# Side-chain edits in a minibinder against ribosome-binding factor A

The binder covers a two-part surface of bacterial ribosome-binding factor A: a helix with exposed leucines flanked by charged residues, and a neighbouring patch of strands. The binder has 63 residues and forms two helices joined by a loop.

Target sequence: MVTGGGKRATRVAELLREQIALILLHKSHDPRLKGLTVTGVEMSPDLKQARVFYLLREGADGEQVRTALKKALGFIKQELAREHLLRVMPEFFFLPDTGLDKAARLEELLHSLEVPESEKEPKG

Starting binder: HNGGMTPREAAILAEAYQLLDEIRAEIRRRVREMGPTDSAMYLLRFYIRLAKRTKRTQKRLEQ

Structure prediction before any mutation:
């Protein structure tokens, strides 16, 4: 079960990731949320908890985004309920994807070391 | 020895390795707490790619 990530929990997690990303991109009016990338969703085995990982755009204020997500949670749940994806609405926990945030910063650092201000040949 | 590396480049490379360590720690934490979830495996793919890229960059700067 867990080695394949549980077929049901894995599929539900992917559907939630897609739907939450669409809700934030197209249905949220909060500008603090418009640059947000939903990088993953993890469902508890009992499907009662969903951890939603997000990546901030560079320069975004993590505290402002956290506050905005907390205020938007009710709206997100309402939109998800309309899709009939779940029999029981889980508890949602929005967590910064600090790992992917660090990966993005690392990518930027490496870019600055590999490609100086003169970009003579940008193709690989 | 950092060869032809400037102090700025060395500092940036040091920060890059520190970030790699932190990413690896986060992957281990996610696997310990929740198992090898899609999010943990996705982050692992980034880690592997970026670790190789960092080492290549270091070698170029040290030439």
């Amino acid at each position: 079960m867990v080695t394949g990530g549980g077929k049901r929990a894995t599929r539900v997690a992917e559907l939630l990731r897609e739907q939450i990303a669409l809700i934030l991109l197209h249905k949220s009016h909060d500008p603090r949320l418009k640059g947000l990338t939903v990088t993953g969703v993890e469902m508890s085995p009992d499907l009662k908890q969903a951890r939603v990982f997000y990546l901030l755009r560079e320069g975004a204020d993590g505290e402002q985004v956290r506050t905005a997500l907390k205020k938007a949670l009710g709206f997100i749940k309402q939109e998800l309920a309309r899709e009939h994806l779940l029999r029981v609405m889980p508890e949602f926990f929005f967590l910064p994807d600090t790992g992917l945030d660090k990966a993005a910063r690392l990518e930027e650092l490496l870019h600055s070391l590999e490609v100086p201000e003169s970009e003579k040949e940008p193709k690989g | 020895h950092n060869g032809g590396m400037t102090p700025r480049e060395a500092a940036i490379l040091a920060e890059a390795y520190q970030l790699l360590d932190e990413i690896r720690a986060e992957i281990r934490r996610r696997v310990r707490e929740m198992g090898p979830t899609d999010s943990a495996m996705y982050l692992l793919r980034f880690y592997i790619r970026l670790a190789k890229r960092t080492k290549r960059t270091q070698k170029r700067l040290e030439q």

At the start, both binder helices lie along target Leu106, Leu109, Leu110 and Leu113. The end of the first helix and the loop reach the target's strand residues Glu42, Arg51 and Phe53. All structures and binding changes described here are computational predictions, not observations. Each trial edits the running best, initially the starting binder, and is compared with it.

## The binder's helices and connecting loop

Trial 1 makes Ile23Leu and Ala40His, and predicted binding is essentially unchanged. In the first helix, Leu23 keeps isoleucine's contact with target Ala103 but not with Lys102. In the second, His40 finds no lasting partner where alanine grazed target Glu42. Binder Thr37 and Ser39 lose their hydrogen bonds to Glu42, apparently at little net cost. Neither edit is kept.

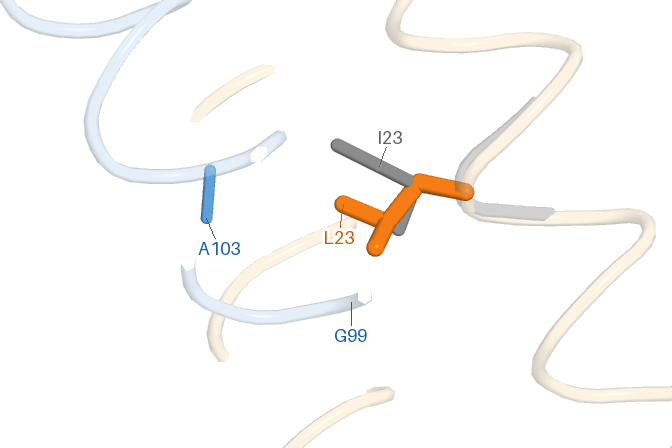
Ile23Leu near target Gly99 and Ala103, with the old binder overlaid on the new pose; close-ups show old side chains in gray, new ones in orange and target residues in blue. Here and below, any dashes link polar atoms that lie close in one sampled model; the text follows the consensus of the predictions, so the two can differ.

Trial 2 combines Ala16Met with Thr37His and ranks worse. Alanine in the first helix only brushes target Leu106 and Leu109, whereas the longer methionine lies against both and reaches Leu110 and Leu113. In the loop, His37 hydrogen-bonds to target Glu42 as threonine does. However, binder Thr54, Thr57 and Leu61 lose contacts with the end of the target helix. The pair is discarded.

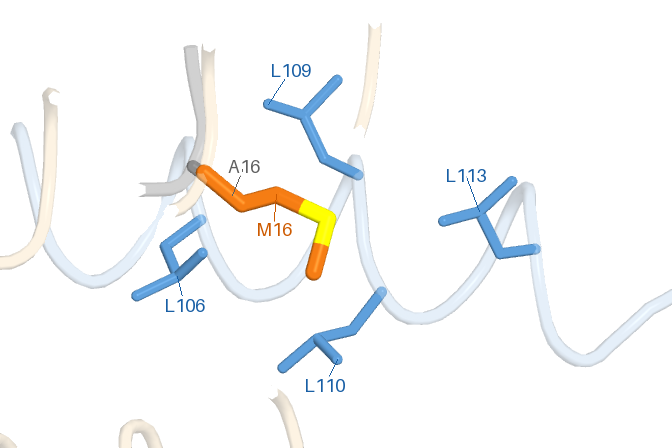
Ala16Met among target Leu106, Leu109, Leu110 and Leu113.

Trial 3 makes Thr37His alone, and predicted binding is far weaker. The variant cannot be placed reliably on the target, so its contacts are unknown. The larger ring may fit poorly where threonine meets target Glu42 in this design. The comparison suggests that Met16 softened the loss in trial 2. Threonine stays.

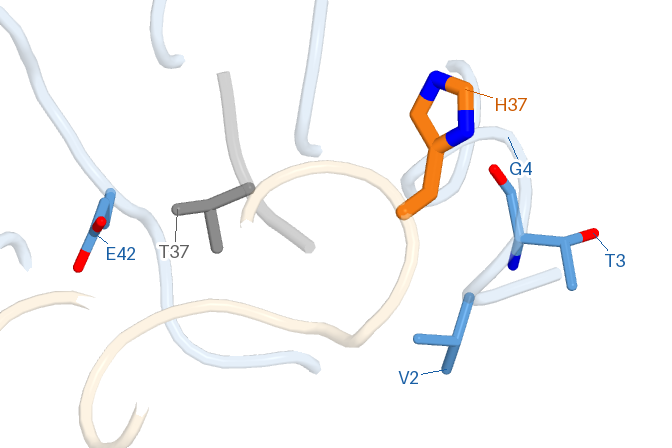
Thr37His overlaid on the earlier design's pose, near target Val2, Thr3, Gly4 and Glu42.

In trial 4, Glu15Asp and Leu19Ser are predicted to impair binding, and the pose is uncertain. In the running best, binder Glu15 forms a salt bridge with target Arg105 and touches Leu109, while Leu19 rests against target Lys102, Arg105 and Leu106. Aspartate has less reach and serine offers little nonpolar surface, so either could be responsible. Both are dropped.

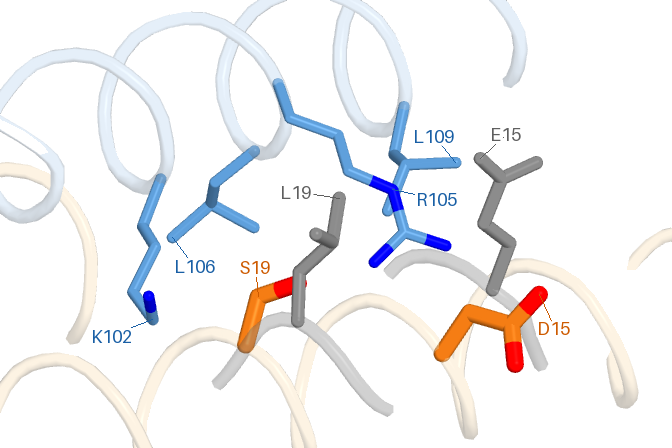
Leu19Ser and Glu15Asp beside target Lys102, Arg105, Leu106 and Leu109.

## The target's strand patch and helix flanks

Trial 5 introduces Met34Phe and Leu43Ser, and predicted affinity is higher. At the end of the first helix, phenylalanine retains methionine's contacts with target Glu42 and Arg51 and adds Met43, Ser44 and Gln49. Binder Ser43 gives up leucine's hold on target Gly99 and Leu100, and binder Arg30 switches its salt bridge from target Asp97 to Glu42. The flat ring plausibly suits the strand surface, although its effect is not isolated. Both edits enter the running best.

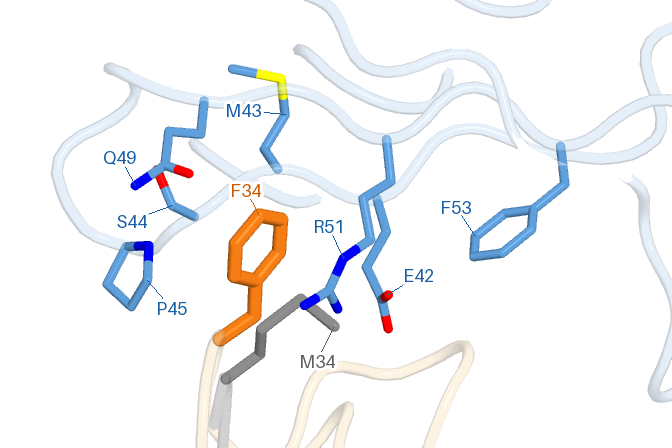
Met34Phe against the target patch that includes Glu42, Met43, Ser44, Gln49 and Arg51.

Trial 6 applies Thr37His to this new background and ranks far worse. No dependable pose shows whether histidine replaces threonine's hydrogen bond to target Glu42. Phe34 and Ser43 together evidently do not make the binder tolerant of this edit, and it is set aside.

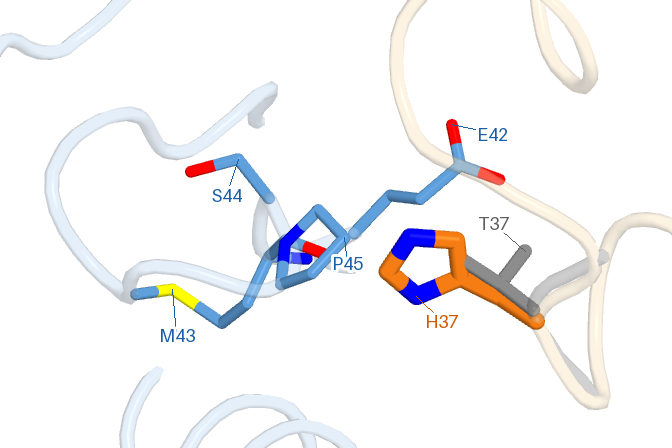
Thr37His overlaid on the earlier design's pose, beside target Glu42, Met43, Ser44 and Pro45.

Trial 7 combines Leu13Lys, Phe34Tyr and Arg53Tyr, with much lower predicted affinity and no trustworthy placement. Lysine puts a charge where leucine skims target Leu113, and Tyr34 adds a hydroxyl to the ring covering the strands. In the second helix, Tyr53 removes the charge of an arginine that pairs with target Glu114 and lies against Leu110. The effects cannot be separated, and none of the edits is retained.

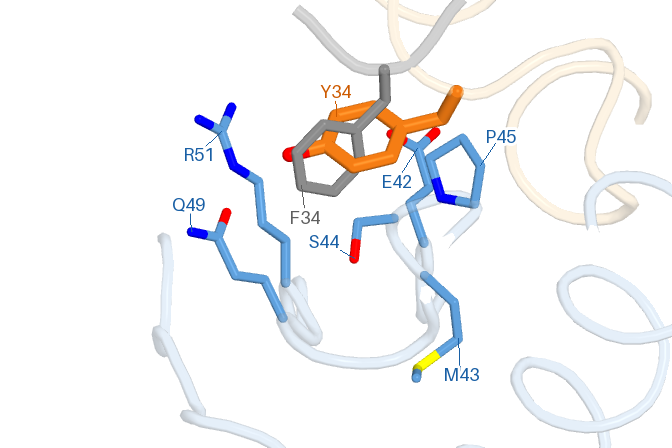
Phe34Tyr near target Glu42, Met43, Ser44, Pro45, Gln49 and Arg51.

In trial 8, Leu19Phe with Arg53Lys ranks far lower, again without a reliable pose. Phenylalanine may be too bulky for leucine's place among target Lys102, Arg105 and Leu106. Lysine preserves the positive charge near target Glu114 but has less reach and fewer hydrogen-bond donors than arginine. The running best stands.

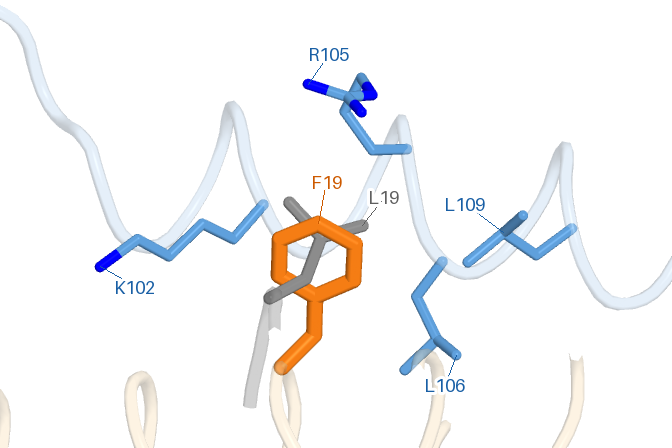
Leu19Phe beside target Lys102, Arg105, Leu106 and Leu109.

Trial 9 makes Phe34Ile and Arg53Gln, which are predicted to impair binding severely. The binding mode is unresolved. Branched isoleucine probably cannot cover the strands as the ring does, and neutral glutamine cannot form a salt bridge with target Glu114. Both are rejected. Trials 7 to 9 all replace binder Arg53, but never alone, so its importance remains an inference.

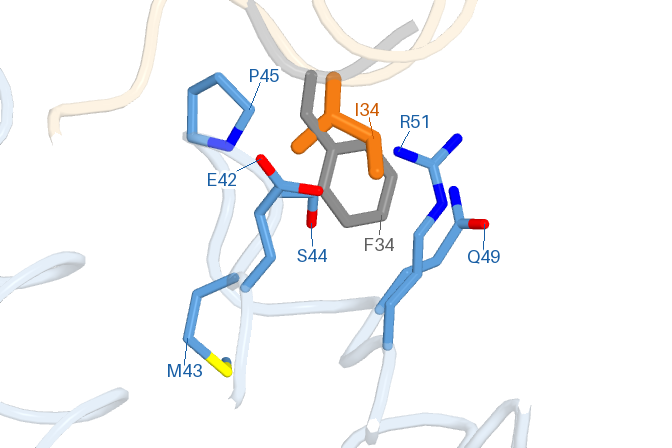
Phe34Ile overlaid on the earlier design's pose, near target Glu42, Met43, Ser44, Gln49 and Arg51.

## The edges of the interface

Trial 10 makes the single edit Tyr42Arg in the binder's second helix, and predicted binding is stronger. Neither the tyrosine in the running best nor the new arginine touches the target consistently, so the contacts do not explain the gain. Arg42 is carried forward.

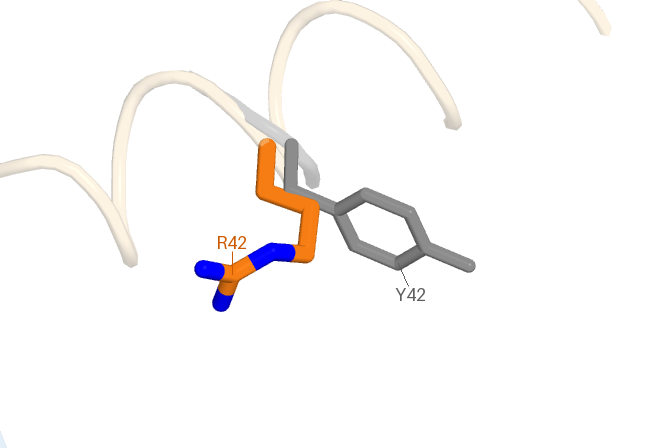
Tyr42Arg, with no target residue close enough to be drawn.

With Glu9Gln, Ala40Ser and Ser43Leu, trial 11 ranks about level with the running best. Binder Gln9 touches target Leu113 as glutamate does, suggesting that the charge is not needed for this contact. Binder Ser40 gains a backbone-mediated hydrogen bond with target Glu42, and Leu43 regains target Gly99. The salt bridge from binder Arg30 returns to target Asp97. These changes bring no net advantage and are not adopted.

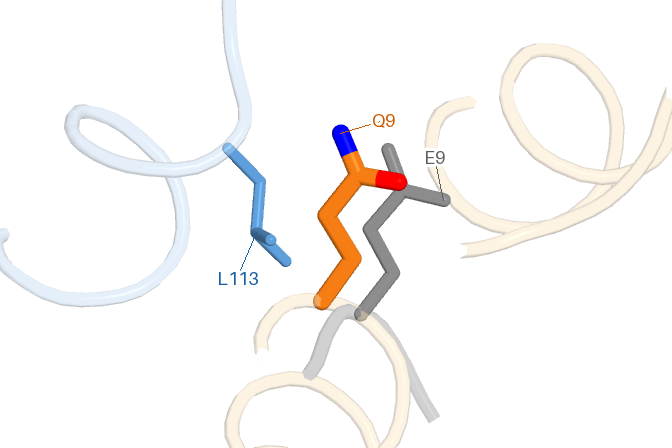
Glu9Gln beside target Leu113.

Trial 12 pairs Ala16Tyr with Glu33Gln, and predicted affinity falls sharply, leaving the pose in doubt. A rigid tyrosine may crowd target Leu106 and Leu109, where flexible methionine found room. Glutamine removes the charge through which binder Glu33 pairs with target Arg51. Either could account for the loss, and neither is kept.

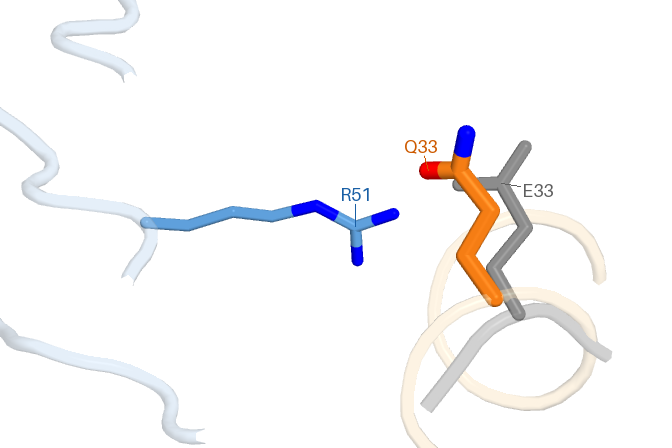
Glu33Gln overlaid on the earlier design's pose, next to target Arg51.

## The loop region and the target's leucine face

Trial 13 combines Thr37His with Ser43Leu and is predicted to improve binding. In place of threonine's hydrogen bond to target Glu42, His37 bonds to the backbone of target Met43 and nestles against Thr10, Glu42 and Met43. Binder Leu43 again covers target Gly99 and Leu100, and binder Phe46 shifts from target Ala103 to Leu100. Histidine's value therefore appears to depend on its surroundings, which now include Phe34, Arg42 and Leu43 together. Both edits join the running best.

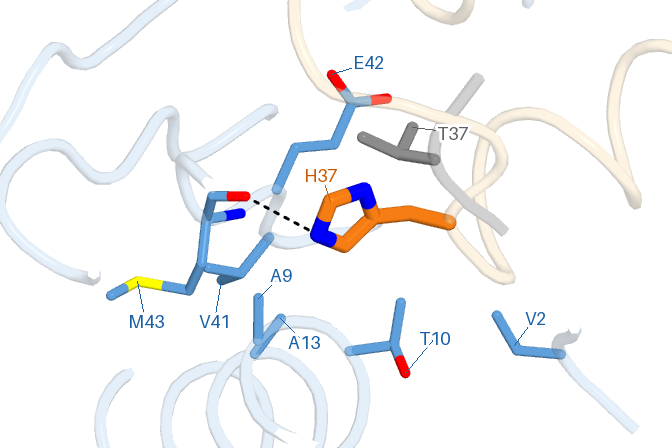
Thr37His among target residues including Thr10, Val41, Glu42 and Met43.

In trial 14, Arg30Phe and Glu33Pro make predicted binding far weaker. Binder Arg30 had touched target Glu42 and Phe53 and formed a salt bridge with Asp97, while Glu33 had paired with target Arg51. Neither replacement holds a stable contact, and binder His37 loses target Met43. Both charge pairs are gone, and proline may also distort the end of the helix. The edits are discarded.

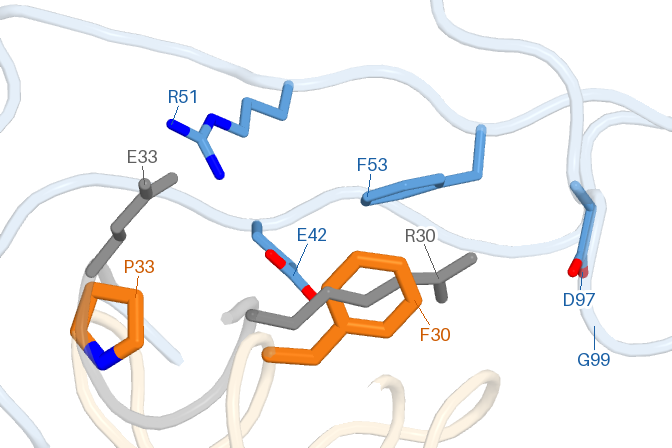
Arg30Phe and Glu33Pro near target Glu42, Arg51, Phe53, Asp97 and Gly99.

Trial 15 makes Ala16Met, Asp38Lys and Ser39Ala, and ranks higher. Met16 again extends alanine's marginal contact across target Leu106, Leu109, Leu110 and Leu113. Just after the loop, Lys38 stays against target Glu14 without aspartate's like charge, while Ala39 surrenders serine's hydrogen bond to target Glu42. Binder Glu26 gains hydrogen bonds to target Thr98 and Gly99. Fuller nonpolar packing and reduced repulsion are both plausible contributors, and all three edits are carried forward.

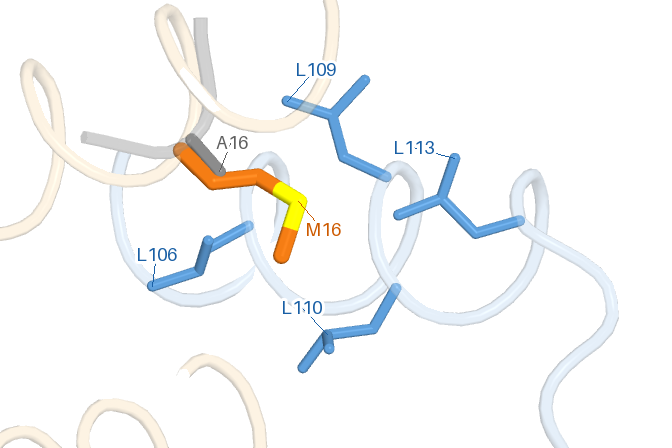
Ala16Met against target Leu106, Leu109, Leu110 and Leu113.

Trial 16, with Glu33Met and Ala40Ile, gives lower predicted affinity. Methionine only grazes target Arg51, where glutamate made a salt bridge, and Ile40 engages target Glu42 no more than alanine does. Binder Leu13 also loses target Leu113. The missing charge pair is a likely cause, consistent with the other replacements of Glu33. Neither edit is retained.

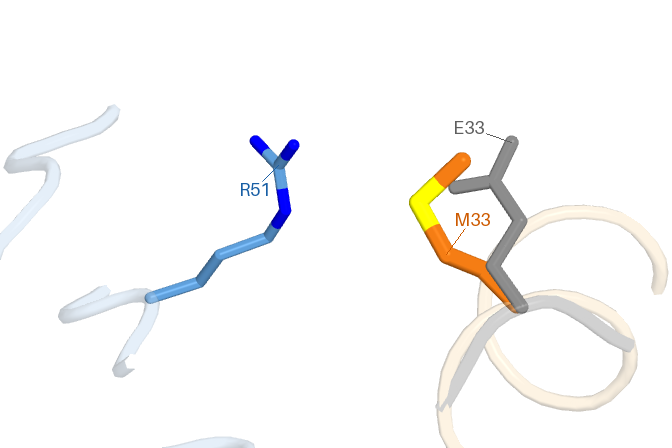
Glu33Met beside target Arg51.

Trial 17 makes Phe34Leu and Ala40Lys and ranks far worse. Leucine maintains none of the ring's contacts with the target strands, and Lys40 forms no lasting pair with target Glu42. Binder Glu26 also loses its hydrogen bond to target Thr98. The loss of strand coverage is a plausible explanation, though Lys40 may contribute. Both edits are dropped.

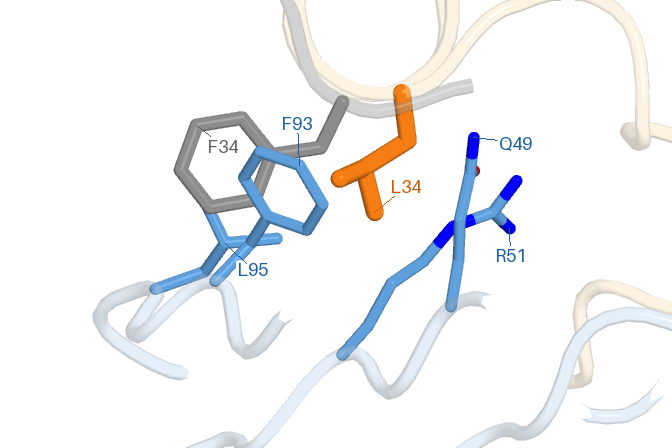
Phe34Leu near target Gln49, Arg51, Phe93 and Leu95, with the old binder overlaid on the new pose.

## The assembled interface

The best design overall comes from trial 15 and carries Ala16Met, Met34Phe, Thr37His, Asp38Lys, Ser39Ala and Tyr42Arg, with Leu43 restored. It ranks far better than the start, and its interface is predicted with confidence.

Final binder: HNGGMTPREAAILAEMYQLLDEIRAEIRRRVREFGPHKAAMRLLRFYIRLAKRTKRTQKRLEQ

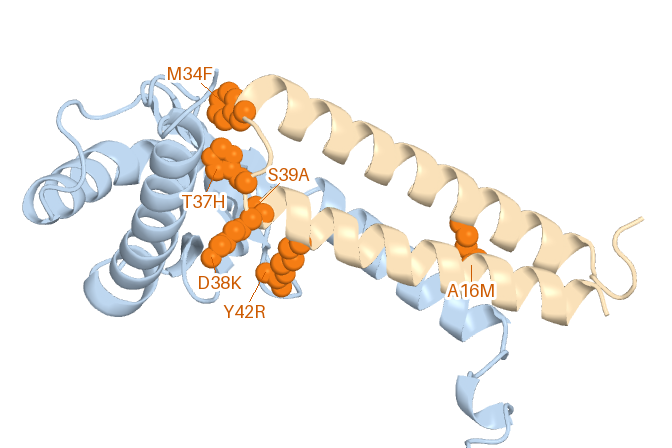
The final complex, with the target in pale blue, the binder in pale orange and side chains that differ from the start as orange spheres.

Along the target helix, the predictions favor aliphatic side chains such as binder Ile12, Met16, Leu19 and Leu50, which cover target Leu106, Leu109, Leu110 and Leu113. Binder Leu43 and Phe46 cover target Leu100. Long charged residues border this face: binder Glu15 pairs with target Arg105, Glu22 with Lys102, and Arg53, in the final pose, with Glu107.

At the strands, the predictions favor phenylalanine at binder position 34, supported by Arg30 and Glu33 opposite target Glu42 and Arg51. Lysine at 38 avoids placing an acid beside target Glu14. Arginine at 42 helps for unexplained reasons, and histidine at 37 is favored only with suitable neighbours.

The changes to avoid are aromatic rings at binder positions 16 and 19, serine at 19, loss of charge at 30 or 33, and replacement of Phe34 or Arg53. No variant with a larger residue at 40 ranks higher. These cautions come from combined edits, so the share of each position remains uncertain.